The binder covered a surface on a bacterial GIY-YIG domain-containing protein made up of a short strand, nearby loops and several helices, one of which presented both nonpolar and charged side chains. The binder, an 81-residue miniprotein, met this surface with helix 1, the loop after it and helix 4.

Target sequence: MKRPAIYMMTNKPNGTLYIGVTSHLIQRVFQHKNGITPGFTDRYNCKKLVYYEFFDDMENAILREKKLKGGPRKQKVRLIESINPEWIDLYEPICT

Starting binder sequence: SKYYEKLAEFIDKYDIDLKKVKKDVGKVEKNLSSSTLLEFNKASAELQKKEDIKDPKLKRKASAKLTKVLKDMYLEAKKNQ

The predicted pose of the binder on its target:
């Protein structure tokens, strides 16, 4: 079942950030973690899921991604720390 | 009315399928401005060119550009339906 989401991957607490959009969060994060999606996350070792947010449709998810990508870094950090102050990898919790 | 939804399918794919994307764009063409169609044609031609010469770095840059155009196109097509 599709569930539109945005997410952020990082390599370390307060590290390099990657922002993405997907309708299959668990599957997409798995691909990043295992280097199946060659590119930024593989090149910068961004293998930790540190933030995600679900939406009712893909339009709202895309608009949110666009806004965050165009915004300042401190906005992204503030969002992460609002739900994940320790910057733990959220992947295992969403799989259970 | 549902054709613009098919245009978003690229988001969950490993790579952009230019053949499929061109087909999907054709189905919503009437809901898109001439400038949007021009940007799509430029970006898709650029990606095709980089795929032909098999340069992964240049392919990745062209793919990212086309991805941005496709996201904007999806939003425009949905708004104009």
């Amino acid at each position: 079942m599709k569930r539109p989401a945005i997410y952020m991957m990082t390599n370390k607490p307060n590290g390099t950030l990657y922002i993405g959009v997907t309708s299959h969060l668990i599957q997409r994060v798995f691909q990043h973690k295992n280097g199946i999606t060659p590119g930024f996350t593989d090149r910068y070792n961004c293998k930790k899921l540190v933030y995600y947010e679900f939406f009712d449709d893909m339009e709202n998810a895309i608009l949110r991604e666009k806004k965050l990508k165009g915004g300042p870094r401190k906005q992204k950090v503030r969002l992460i720390e609002s739900i994940n102050p320790e910057w733990i990898d959220l992947y295992e919790p969403i799989c259970t | 009315s549902k054709y613009y939804e098919k245009l978003a399918e690229f988001i969950d794919k490993y790579d952009i399928d230019l053949k499929k994307v061109k087909k999907d764009v054709g189905k919503v063409e009437k809901n898109l401005s001439s400038s949007t169609l021009l940007e799509f044609n430029k970006a898709s031609a650029e990606l095709q060119k980089k795929e032909d010469i098999k340069d992964p770095k240049l392919k990745r840059k062209a793919s990212a550009k086309l991805t941005k155009v496709l996201k904007d196109m999806y939003l425009e097509a949905k708004k104009n339906q």

All structures and binding outcomes described here were computed, not measured. Each trial was compared with the baseline, the best design up to that point, and substitutions always refer to the binder.

## Trial 1: D12E

In helix 1, D12 hydrogen-bonded to target T22 and S23, including the S23 backbone, and rested against S23. D12E was predicted to make the binder bind far worse. No reliable pose emerged. Because the charge was preserved, the extra methylene probably displaced the carboxylate from its partners.

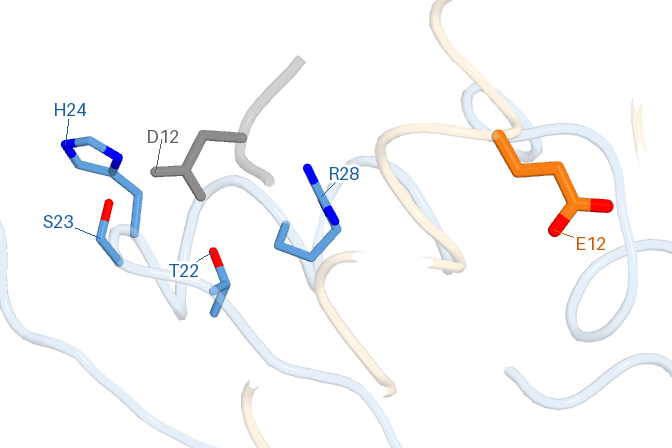
D12E laid onto the baseline pose near target T22, S23, H24 and R28, with the old side chain gray, the new one orange and target residues blue. In every panel, a dashed line is a polar contact in that particular model; the discussion ignores those that don't recur across predictions.

## Trial 2: K78T

K78, in helix 4, lay against target E59 and formed a salt bridge with it. Incorporating K78T sharply reduced predicted affinity. The variant could not be placed with confidence, plausibly because threonine is short and uncharged and cannot replace that pairing.

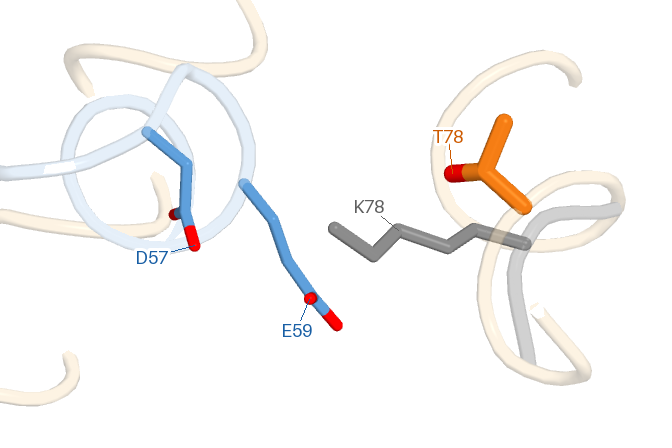
K78T laid onto the baseline pose beside target D57 and E59.

## Trial 3: Y14V/K71Q

Loop residue Y14 covered target I36, T37 and P38 and hydrogen-bonded to the I36 backbone. K71, in helix 4, touched target I62 and paired with E65, close to the like-charged K69. Y14V/K71Q left the modelled hold far looser than the baseline's. The binding mode became uncertain, and the loss could not be assigned to either substitution alone.

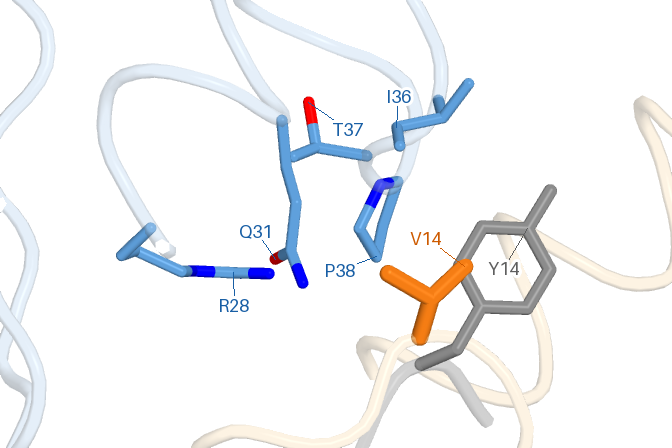
Y14V with target R28, Q31, I36, T37 and P38.

## Trial 4: Y74K

The ring of Y74, in helix 4, rested on target E59 and I62. In the prediction, Y74K seemed to hurt binding badly. No dependable complex was obtained. Although lysine might have paired with target E59, the broad aromatic surface was apparently worth more.

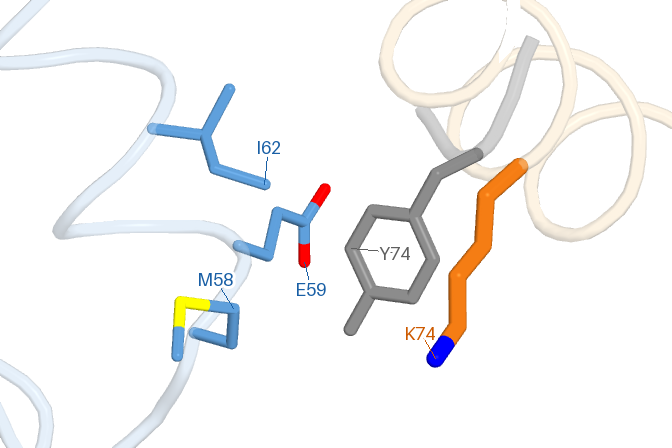
Y74K overlaid on the baseline pose with target M58, E59 and I62.

## Trial 5: D12N

D12N put an amide in place of the carboxylate bonded to target T22 and S23. With it, the binder was predicted to hold the target far less firmly. Its placement was unresolved. Asparagine is about the size of aspartate, which suggested that the charge, or having both oxygens as acceptors, mattered as well as length.

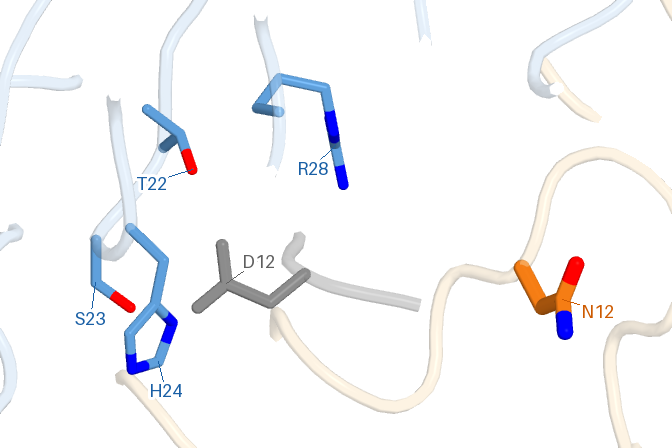
D12N overlaid on the baseline pose with target T22, S23, H24 and R28.

## Trial 6: L75R

L75, in helix 4, nestled against target E59, I62 and L63. L75R made computed binding far worse. No trustworthy pose remained, probably because a long, charged side chain suited this largely nonpolar patch poorly.

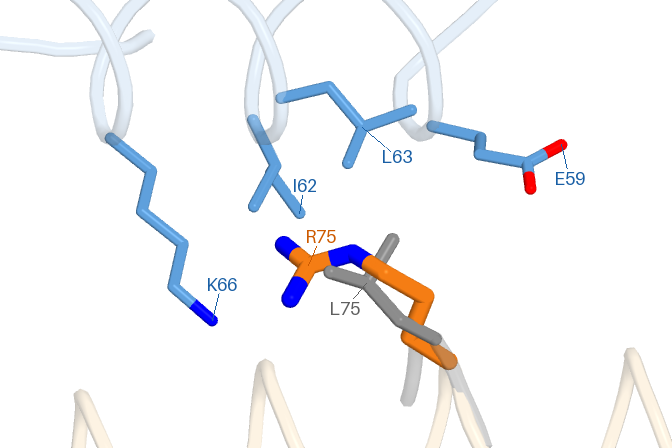
L75R laid onto the baseline pose among target E59, I62, L63 and K66.

## Trial 7: Y14P/R60E

Y14 lay along the target loop from I36 to P38, while R60, in helix 4, sat near the similarly positive target R43. Incorporating Y14P/R60E greatly boosted predicted affinity, and this variant became the baseline.

E60 formed a salt bridge with target R43, hydrogen-bonded to the F40 backbone and contacted G39. P14 only grazed target R28, I36 and T37. Turning repulsion into attraction plausibly helped, although this trial did not separate the two substitutions.

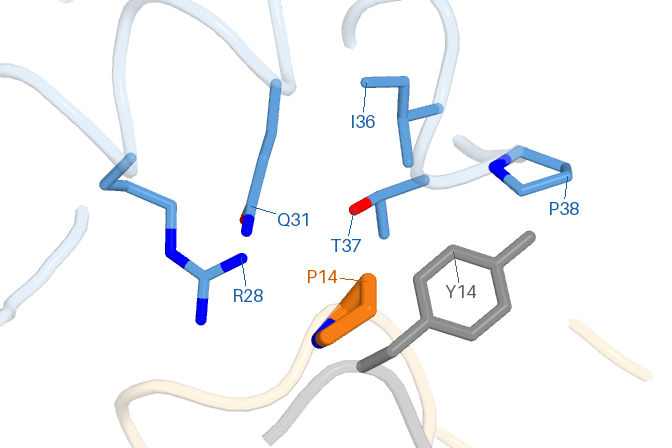
Y14P with target R28, Q31, I36, T37 and P38.

## Trial 8: K78H

K78H replaced the lysine that paired with target E59. It left the predicted hold looser than the baseline's. H78 still touched E59, but with a hydrogen bond in place of the salt bridge. Histidine is mostly neutral, so this result, like that for threonine, suggested a preference for positive charge here.

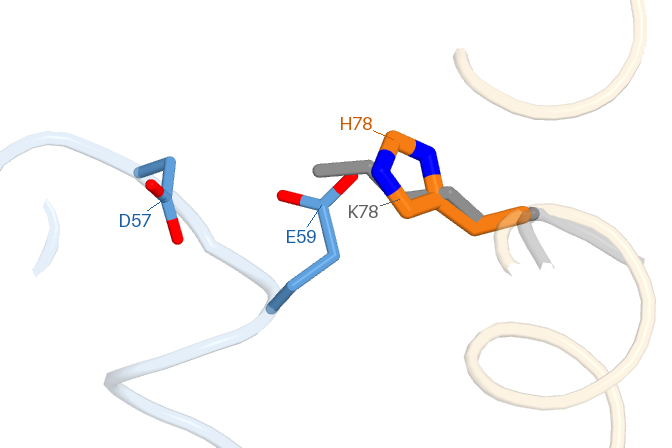
K78H beside target D57 and E59.

## Trial 9: D12P

In this baseline, D12 kept its bonds to target T22 and S23 and also leaned on H24. D12P appeared to damage computed binding severely. The complex had no well-defined arrangement. Proline cannot make those side-chain hydrogen bonds and may also have distorted helix 1.

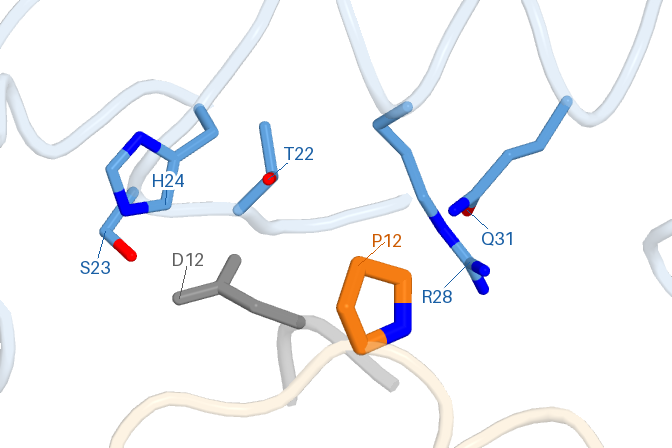
D12P with target T22, S23, H24, R28 and Q31.

## Trial 10: I11L

I11, in helix 1, contacted target V21, M58 and I62, and its backbone hydrogen-bonded to R28. With I11L, the modelled binder held the target more firmly, and the substitution was carried forward.

L11 lost the contact with target I62 but kept the others. Nearby, the binder's D12 backbone gained a hydrogen bond to target Q31, and its P14 settled against target I36 and T37. Leucine's different branching may have let this whole segment seat better.

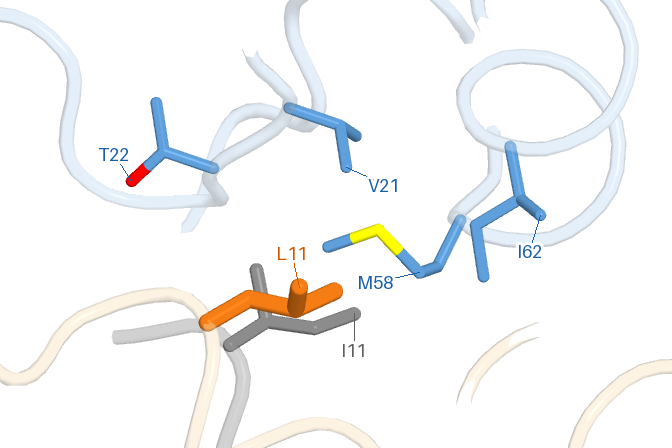
I11L among target V21, T22, M58 and I62.

## Trial 11: D72L

D72, in helix 4, formed a salt bridge with target K66. D72L was predicted to make the binder bind worse. L72 hardly reached that lysine, so a charge pair was apparently lost with little packing in return.

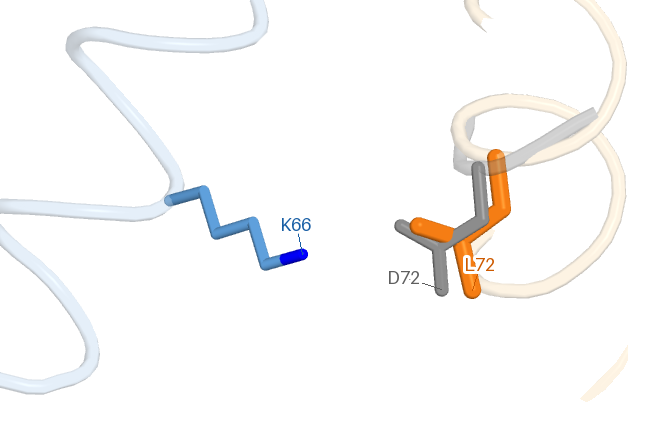
D72L beside target K66.

## Trial 12: K71M

K71 lay on target I62 and paired with E65, despite the nearby positive K69. Incorporating K71M steeply reduced predicted affinity. No credible pose was found. Methionine offers a similar nonpolar stem without the charge, so the salt bridge probably outweighed any repulsion from target K69.

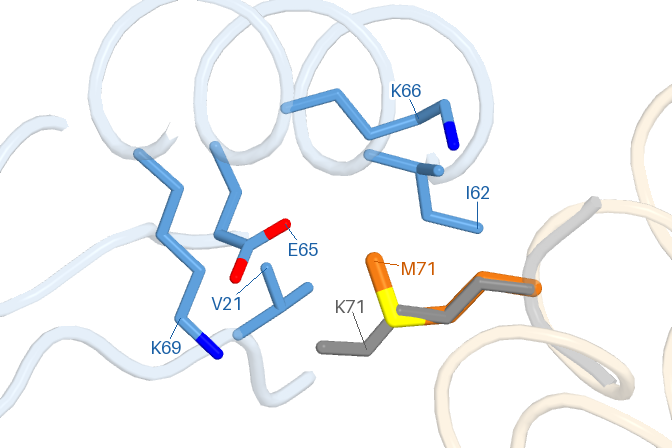
K71M with target V21, I62, E65, K66 and K69.

## Trial 13: E60R

E60R restored the starting arginine where glutamate had engaged target G39, F40 and R43. It left the computed hold looser than the baseline's. R60 still touched target G39, but lost the F40 backbone bond and again faced R43 with a like charge. This single reversal supported a contribution from glutamate in trial 7, without establishing what proline had added.

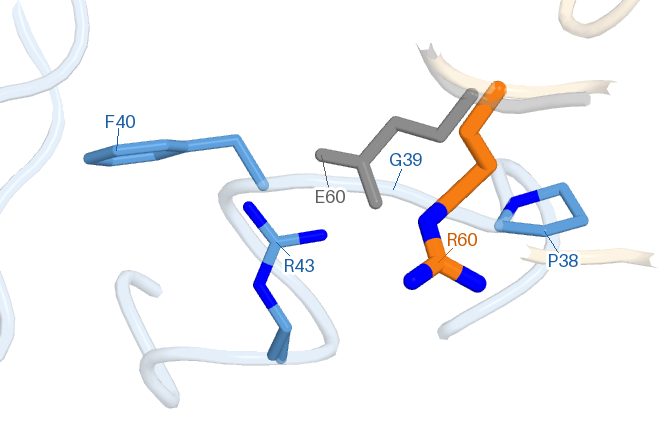
E60R with target P38, G39, F40 and R43.

## Trial 14: K71N/L75Y

K71 and L75 both touched target I62, the lysine also pairing with target E65 and the leucine meeting E59 and L63. As modelled, K71N/L75Y seemed to hurt binding greatly. The binder could not be reliably positioned. A lost salt bridge, crowding by the larger ring, or both could have been responsible.

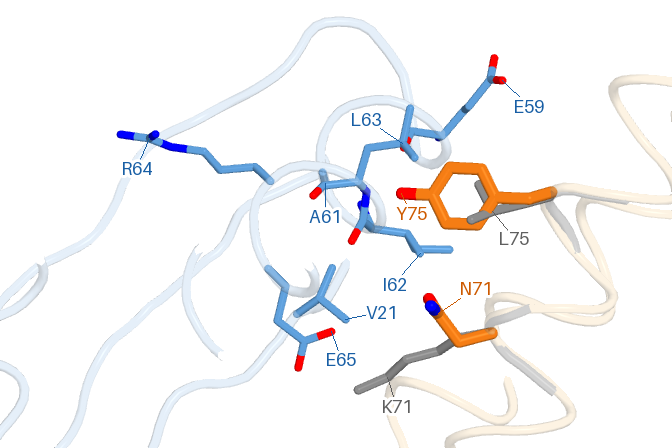
K71N/L75Y laid onto the baseline pose near target V21, E59, I62, L63 and E65.

## Trial 15: E9D

E9, in helix 1, made only glancing contact with target K2. With E9D, the binder was expected to hold the target more firmly, and this variant became the baseline. D9 formed a salt bridge with target K2. The shorter side chain presumably presented the same charge in a more suitable position.

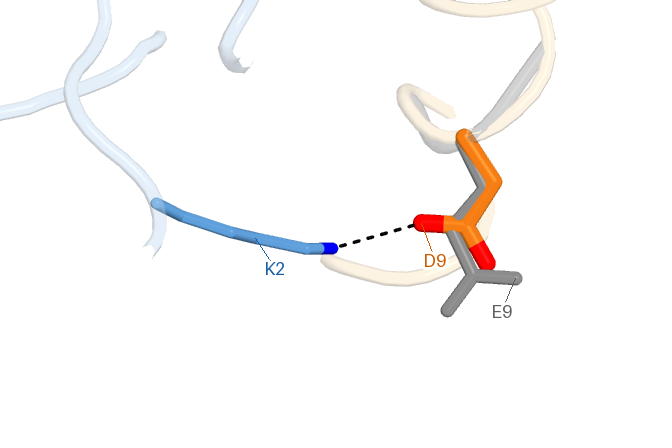
E9D beside target K2.

## Trial 16: D12A

D12 engaged target T22, S23 and H24, and its backbone bonded to target Q31. D12A made predicted binding far worse. No convincing pose resulted. Alanine favors helices but has no polar side-chain atoms, which again pointed to a need for the carboxylate.

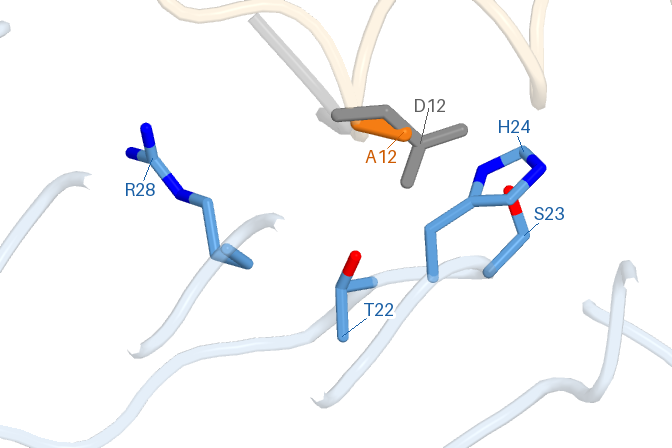
D12A overlaid on the baseline pose with target T22, S23, H24 and R28.

## The best design and the target's preferences

The best design carried E9D/I11L/Y14P/R60E. It was predicted to bind far better than the starting design, and its interface was modelled with confidence.

Final binder sequence: SKYYEKLADFLDKPDIDLKKVKKDVGKVEKNLSSSTLLEFNKASAELQKKEDIKDPKLKEKASAKLTKVLKDMYLEAKKNQ

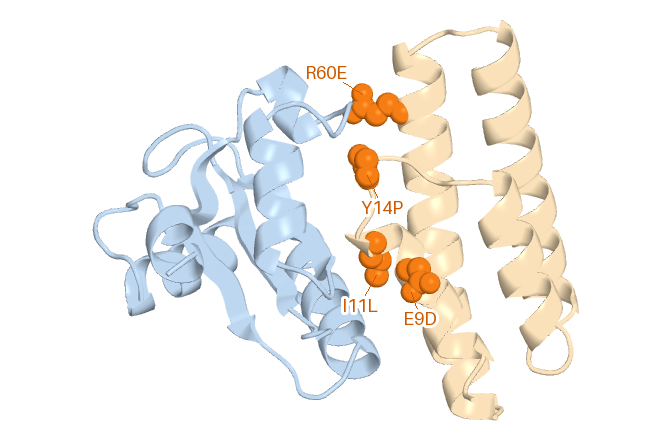
The whole final complex, with the target pale blue, the binder pale orange and side chains that differ from the start shown as orange spheres.

On helix 1, the predictions favored aspartate at binder position 12, hydrogen-bonded to target T22 and S23; glutamate, asparagine, proline and alanine all fared far worse. They preferred leucine to isoleucine at position 11, against target V21 and M58, and aspartate to glutamate at position 9, opposite target K2. Proline at position 14 fitted against target I36 and T37, although it was never tested alone.

On helix 4, they favored tyrosine at position 74 and leucine at 75, covering the nonpolar patch around target I62. Complementary charges completed the interface: binder E60 for target R43, binder K71 for target E65, binder D72 for target K66 and binder K78 for target E59. The changes to avoid, by these predictions, were putting positive side chains on the nonpolar patch, neutralizing or reversing those charge pairs, and altering the length or chemistry of binder D12.